How can a small helical protein grip a surface built largely from methionine, leucine, alanine and proline? Such side chains offer little for hydrogen bonding, while the polar groups and loop backbone among them need partners if they lose their water. This site belongs to an alkyl sulfatase C-terminal domain-containing protein from an unclassified Sphingobium.

The target sequence, possibly one domain of the protein: MFKVLGRWACRSPTMRPGMPMSIVSVILSMRTMIDHSRIGDMDATIGLRFGEEEFRLVLKDGDFTADRGRATGADVIFSGDQNAFAAVVYGGVPFEDVAGALEVEGNRRLAGRFVRLFPLPPKAPSTVMPAS

The starting design, a 70-residue minibinder with three helices: QSFREKFFSLLQNSKSPEEAKKAAEEIAKEFAKREGVKLSDTELSELIGAYFFIYKIWLAQNKEREEEEN

Modelled complex:
Amino acid sequence: MFKVLGRWACRSPTMRPGMPMSIVSVILSMRTMIDHSRIGDMDATIGLRFGEEEFRLVLKDGDFTADRGRATGADVIFSGDQNAFAAVVYGGVPFEDVAGALEVEGNRRLAGRFVRLFPLPPKAPSTVMPAS
Amino acid sequence: QSFREKFFSLLQNSKSPEEAKKAAEEIAKEFAKREGVKLSDTELSELIGAYFFIYKIWLAQNKEREEEEN
Repeated sequence: MFKVLGRWACRSPTMRPGMPMSIVSVILSMRTMIDHSRIGDMDATIGLRFGEEEFRLVLKDGDFTADRGRATGADVIFSGDQNAFAAVVYGGVPFEDVAGALEVEGNRRLAGRFVRLFPLPPKAPSTVMPAS
Repeated sequence: QSFREKFFSLLQNSKSPEEAKKAAEEIAKEFAKREGVKLSDTELSELIGAYFFIYKIWLAQNKEREEEEN
């Protein structure tokens, strides 16, 4: 049985930086996925530093915005691999499990609160999710 | 009403990567239109990729739950 699928099968996502997920695409997905009810009264700046790209994210007045800009001086700075960042944000991966790929600088309590703004809901047949 | 709710509603019954990609494309275009964000073809493709990453995580979490119920 032929098992080798050429370079597509041998290339993991970690071997193709920026494809299919650039940091811009991750950020835009976060604007789609943010749970506004969890923002509350957060007033914070989040810096992202991934490869050559830097972004400044702002949580203010119940809103979430993002622009290119220097991460330096933000309340929290995430640096390293955008795939590790997405795994933390969407996959619920603890920071300690990605420490070799993602660094967190600044207010660690705020960093933890920030990555929990993007929960993935259970698939919703009406009777499956509740244990009752 | 929210885009996150619409995202998961459209993906609720996706049974293949192909269906999921079509749903992700629909949401990405609607997001850009409502938010007044202009996306290049490249940016749109990359956003669809990010949505597909999210879909695969979501699928894995739900498959694990399904197996525990059975």

Every structure and outcome here is computed, and none is measured. Each mutant is compared with the parent sequence, meaning the best design at that point.

## Leucine at 65

Problem: What does R65L, late in the binder's third helix, do?

Solution: The mutation is predicted to be neutral. Arginine rests against target P122, whereas leucine finds no lasting partner, which suggests that this contact is dispensable here. The parent sequence keeps R65.

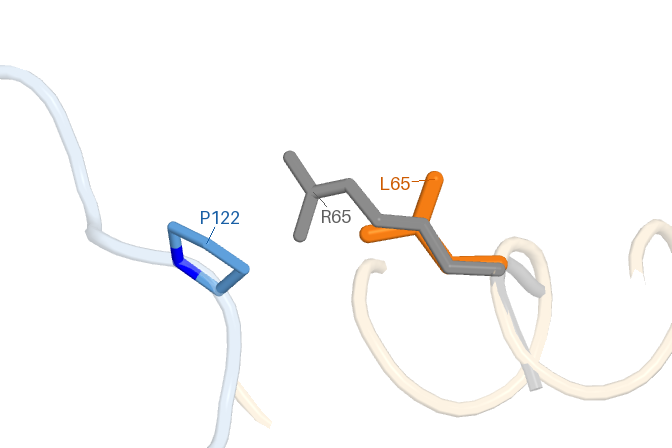
R65L beside target P122, with the old side chain in gray, the new one in orange and the target in blue. Each close-up shows one of several predicted models, with close polar atoms joined by dashes; the text counts only contacts that most of the models share.

## Isoleucine at 69

Problem: Does E69I, near the binder's C-terminus, make a difference?

Solution: A neutral effect is predicted. Neither glutamate nor isoleucine stays in contact with the target, so the added hydrophobic surface apparently has nothing to cover. The mutation is not kept.

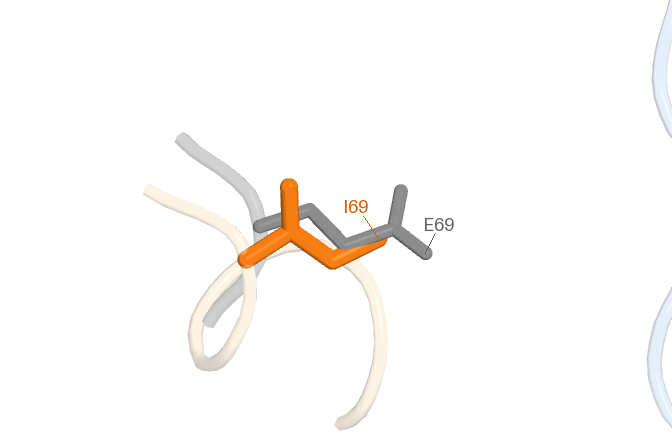
E69I, with no target residue near enough to draw.

## Valine at 57

Problem: What happens when I57V removes one carbon from a third-helix side chain?

Solution: This mutant is predicted to be neutral. Isoleucine touches target Y90, G91 and L120, while valine reaches only L120. Elsewhere, binder Y51 gains contact with target M33, and binder R4 loses its backbone hydrogen bond to target T32. The interface seems to absorb these shifts, and I57 stays.

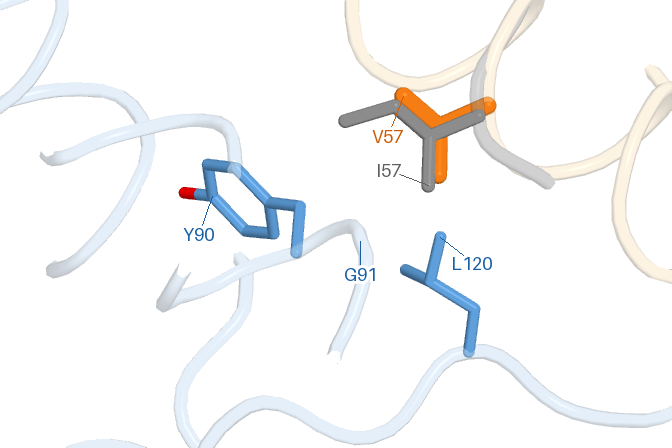
I57V with target Y90, G91 and L120.

## Aspartate at 46, lysine at 47

Problem: How do the adjacent third-helix mutations E46D and L47K fare together?

Solution: The pair is predicted to be strongly deleterious. In the parent sequence, E46 hydrogen bonds to target S22, and L47 lies against target L28 and S29. The mutant cannot be placed reliably on the target. Burying a charge in place of leucine is a plausible cause, but the shorter acid could also contribute. Both mutations are dropped.

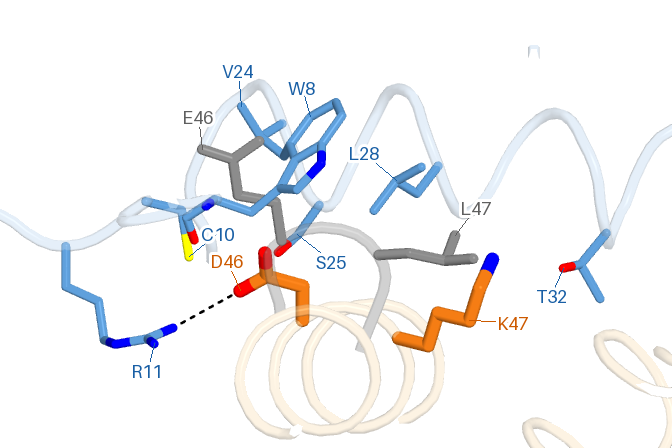
E46D and L47K with target residues including V24, S25, L28 and T32.

## Leucine at 49

Problem: What comes of G49L, which gives a third-helix glycine a hydrophobic side chain?

Solution: The predicted result is neutral. Glycine only grazes target P20 and M21, and leucine settles against P20. Meanwhile, binder F31 shifts from target R31 to T32, and binder R4 and L47 lose contact with target D35 and S29, respectively. Gains and losses may cancel, and the parent sequence stands.

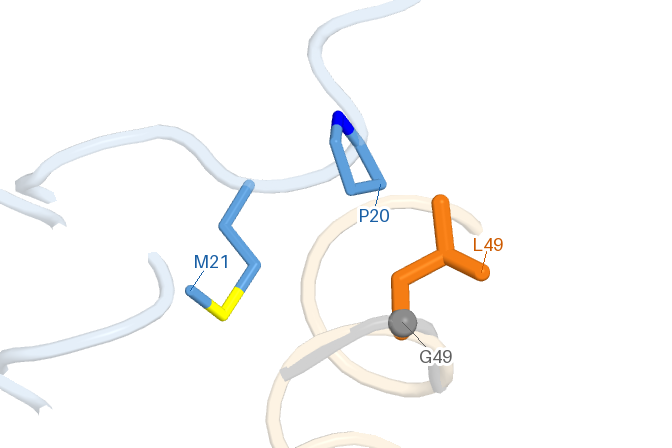
G49L with target P20 and M21.

## Valine at 51

Problem: What is the effect of Y51V, midway along the third helix?

Solution: It is predicted to be highly deleterious. Tyrosine covers target S29 and T32 and hydrogen bonds to T32, whereas the mutant yields no trustworthy binding arrangement. Valine lacks both the reach and the hydroxyl, and it suits helices less well; any of these could matter. Y51 remains.

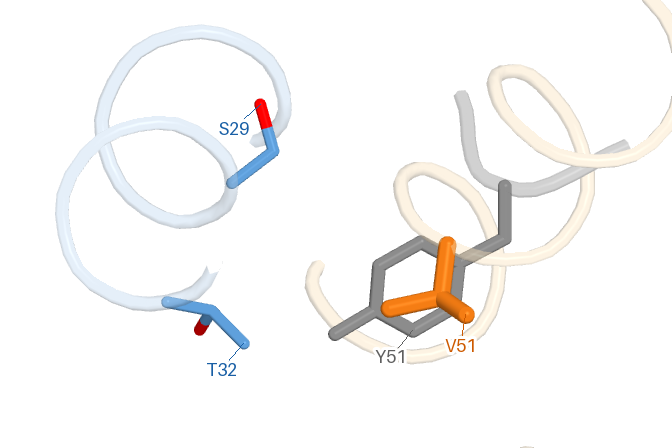
Y51V with target S29 and T32.

## Leucine at 53, proline at 57

Problem: How does the third helix take F53L together with I57P?

Solution: The prediction is a strongly deleterious change. Binder F53 normally meets target M21 and A86, and binder I57 meets target Y90, G91 and L120. No dependable complex emerges for the mutant. Proline lacks the amide hydrogen that a helix needs and may distort this one, although its effect cannot be separated from the loss of the aromatic ring. Neither mutation is kept.

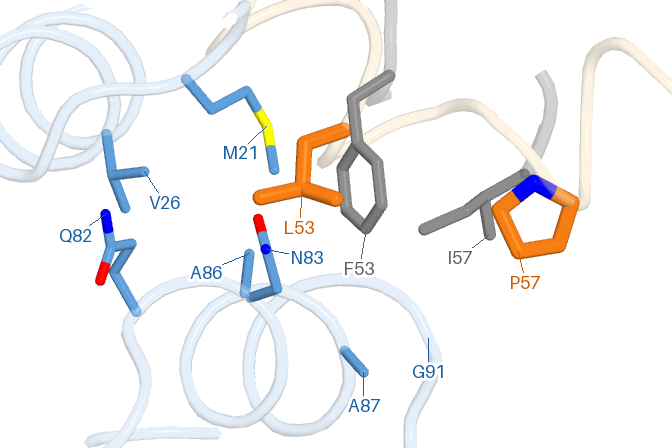
F53L and I57P with target residues including M21, A86, A87 and G91.

## Tyrosine at 3

Problem: Does adding a hydroxyl to the first helix through F3Y matter?

Solution: The mutation is predicted to be neutral. Phenylalanine just brushes target T32, and tyrosine sits more fully against it. Binder F31 also gains contact with target T32, and binder Y51 with target M33. Extra contacts need not improve a design, and the parent sequence is unchanged.

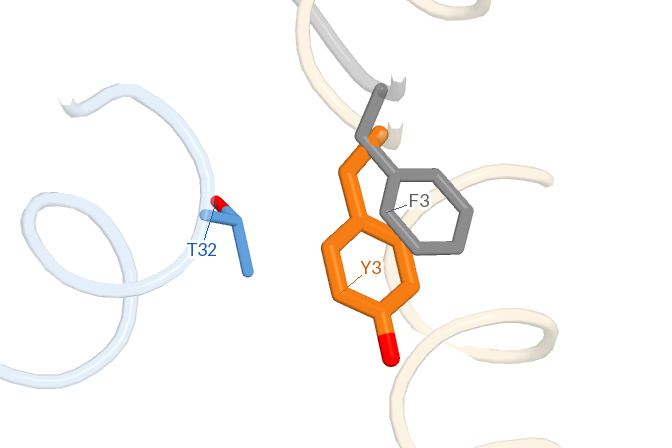
F3Y with target T32.

## Asparagine at 49

Problem: What does G49N, placing a small polar side chain in the third helix, do?

Solution: G49N is predicted to be beneficial and enters the parent sequence. Where glycine hardly reaches target P20 and M21, asparagine hydrogen bonds to the P20 backbone. The surrounding contacts shift in partly the same way as with the neutral leucine, so the hydrogen bond is a likely source of the gain. Even a nonpolar residue such as proline offers a carbonyl to a well-placed donor.

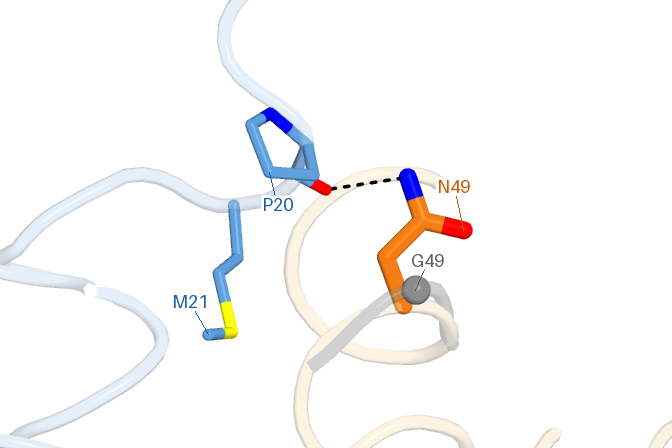
G49N with target P20 and M21.

## Isoleucine at 8, methionine at 52

Problem: What follows from combining F8I in the first helix with F52M in the third?

Solution: Together they are predicted to be beneficial, and both are carried forward. Binder F8 touches target M33, L120 and P121, while I8 retains only P121. Binder F52 has no stable partner, and M52 lightly touches target M19, which binder N49 now also meets. Other contacts come and go, including the loss of target L120 by binder I57. These changes do not clearly explain the gain, and neither mutation can be credited alone.

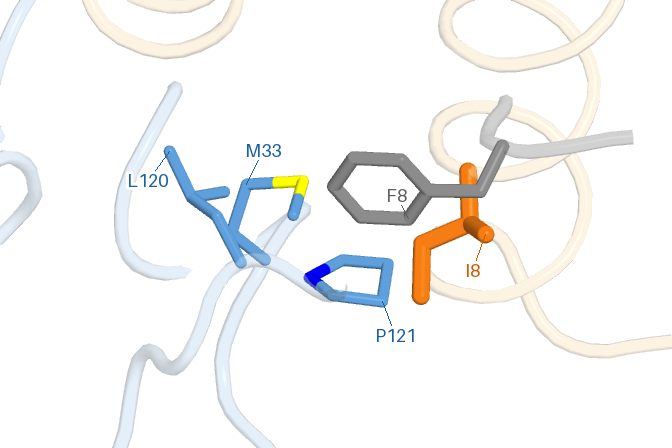
F8I with target M33, L120 and P121.

## Leucine at 54, valine at 57

Problem: How do I54L and I57V, about a turn apart in the third helix, behave as a pair?

Solution: This mutant is predicted to be strongly deleterious and is discarded. Binder position 54 keeps target Y90 but trades L120 for M33, while position 57 leaves target Y90 and G91 for L120. I57V alone is neutral in an earlier parent sequence, so the cause may be I54L, the combination or the changed background. Shape appears to matter here even when hydrophobic character is preserved.

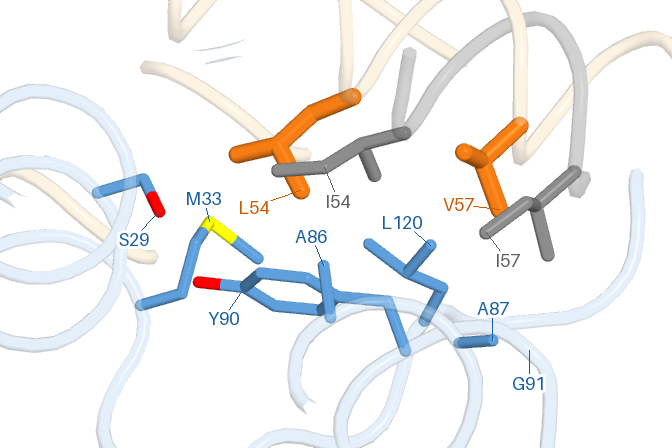
I54L and I57V with target residues including M33, Y90, G91 and L120.

## Glutamate at 65

Problem: What does reversing a third-helix charge with R65E do?

Solution: A deleterious effect is predicted, so R65 stays. Arginine lies against target P122, while glutamate only skims target K123. Binder Q12 and Q61 also lose hydrogen bonds to the backbones of target A124 and Y90, respectively. Because leucine gives up the P122 contact without penalty in an earlier parent sequence, the cost may come from the negative charge and these wider shifts.

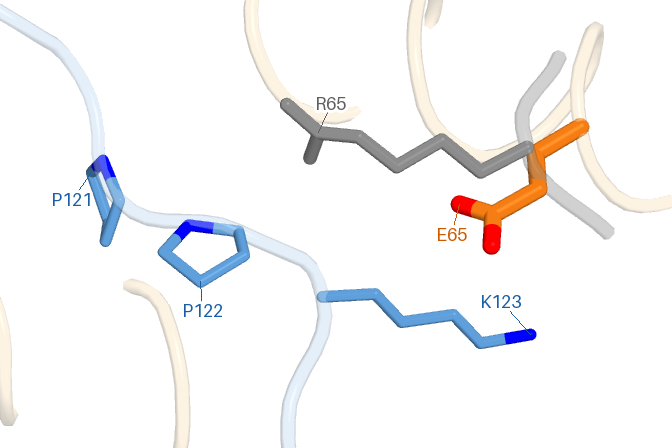
R65E with target P121, P122 and K123.

## Lysines at 46 and 60

Problem: What happens when E46K and A60K make the third helix more positive?

Solution: The pair is predicted to be beneficial and joins the parent sequence. Binder K46 rests against target S22 instead of hydrogen bonding to it, and keeps the backbone hydrogen bond to target S25. Binder E43 takes over the bond to target S22, and binder L39 gains contact with target L28. Position 60 has no persistent target contact before or after. The rearrangement may help, as may the altered overall charge, but the two mutations are not tested separately.

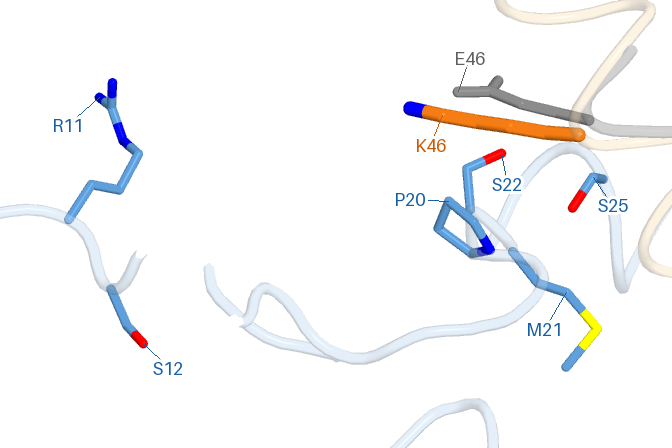
E46K with target residues including P20, M21, S22 and S25.

## Tyrosine at 4

Problem: How does the design respond to R4Y in the first helix?

Solution: The mutation is predicted to be deleterious and is left out. Tyrosine preserves most of arginine's contacts and adds target I34, but loses the hydrogen bond to the target M33 backbone. It also removes a positive charge near target D35, and binder E43 and K46 let go of target S22. The extra packing apparently cannot replace arginine's polar interactions.

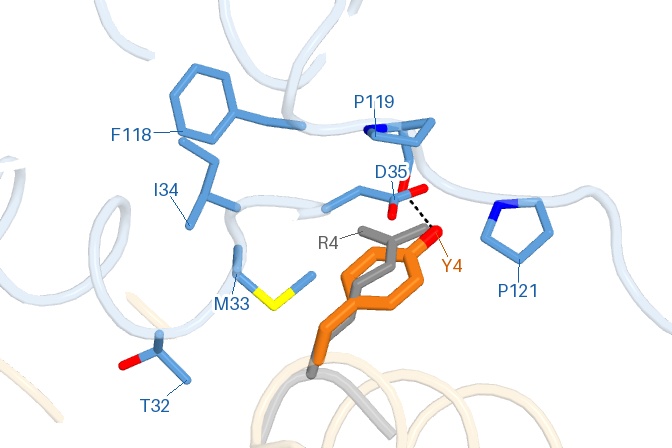
R4Y with target residues including T32, M33, I34, D35 and P119.

## Alanine at 57, glutamine at 64

Problem: What is the result of I57A with E64Q, both in the third helix?

Solution: The combination is predicted to be neutral. Alanine still touches target Y90 but loses G91, and position 64 holds no steady contact in either form. A large side chain at 57 thus seems unnecessary in this setting. The parent sequence stays as it is.

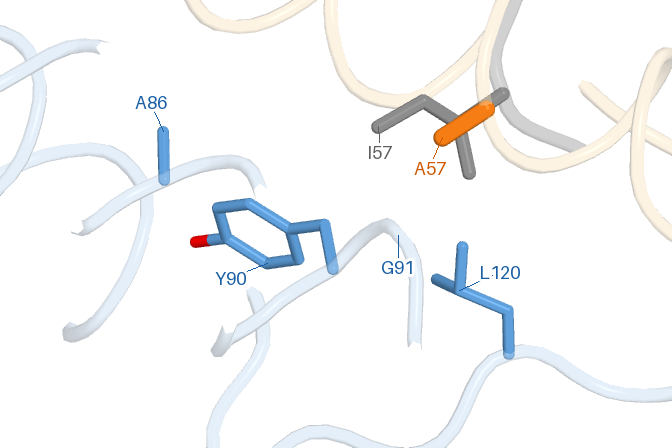
I57A with target A86, Y90, G91 and L120.

## Glutamate at 4, tryptophan at 53

Problem: How do R4E in the first helix and F53W in the third fare together?

Solution: They are predicted to be severely deleterious, and neither is adopted. Glutamate keeps the main-chain bond to target T32, but loses arginine's hydrogen bonds to the backbones of target M33 and P119 and brings a negative charge close to target D35. Tryptophan retains target M21 and A86 but loses A87. Repulsion and lost hydrogen bonds offer a likely explanation, though the larger ring may share responsibility.

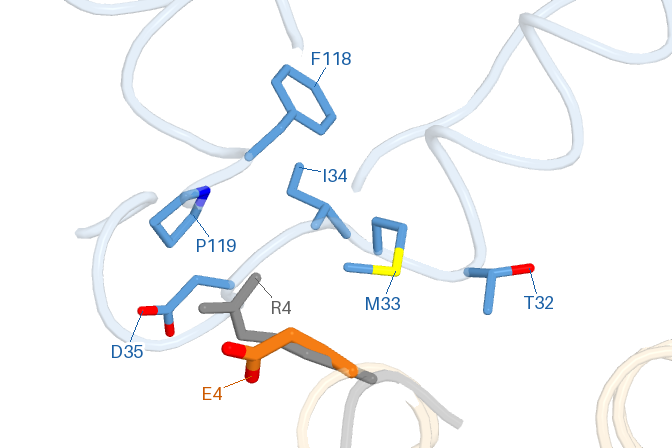
R4E with target residues including T32, M33, D35 and P119.

## What this target wants

The best design carries F8I, E46K, G49N, F52M and A60K. It is predicted to be far better than the starting design, and its interface is modelled with confidence.

Its sequence: QSFREKFISLLQNSKSPEEAKKAAEEIAKEFAKREGVKLSDTELSKLINAYMFIYKIWLKQNKEREEEEN

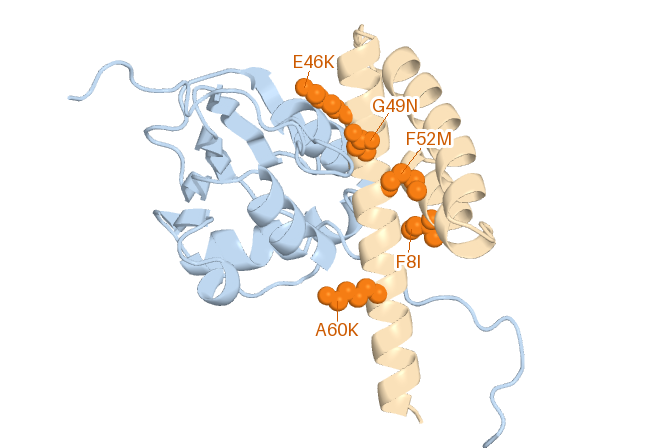
The whole final complex, with the target in pale blue, the binder in pale orange and side chains that differ from the start as orange spheres.

The predictions favor a largely hydrophobic face on the binder's third helix. L47 meets target L28 and S29, Y51 covers and hydrogen bonds to target T32, F53 lies on target M21, A86 and A87, and I54 meets target Y90 and L120. Of these binder residues, only Y51 is tested alone. Binder W58 against target L120 and K123, and the salt bridge from binder E35 to target R31, persist but are never varied.

Around this face, the predictions favor donors that reach the target's backbone: arginine at binder position 4 for target M33 and P119, and asparagine at 49 for target P20. They also favor binder I8 with M52, and K46 with K60, as pairs. Binder positions 3 and 69 tolerate the substitutions tried, and 57 can be smaller in some settings.

The predictions argue against replacing binder R4, shrinking Y51 or placing an acid at 65. On the weaker evidence of paired mutations, they also discourage a charge at 47, proline at 57 and reshaping 54 and 57 together.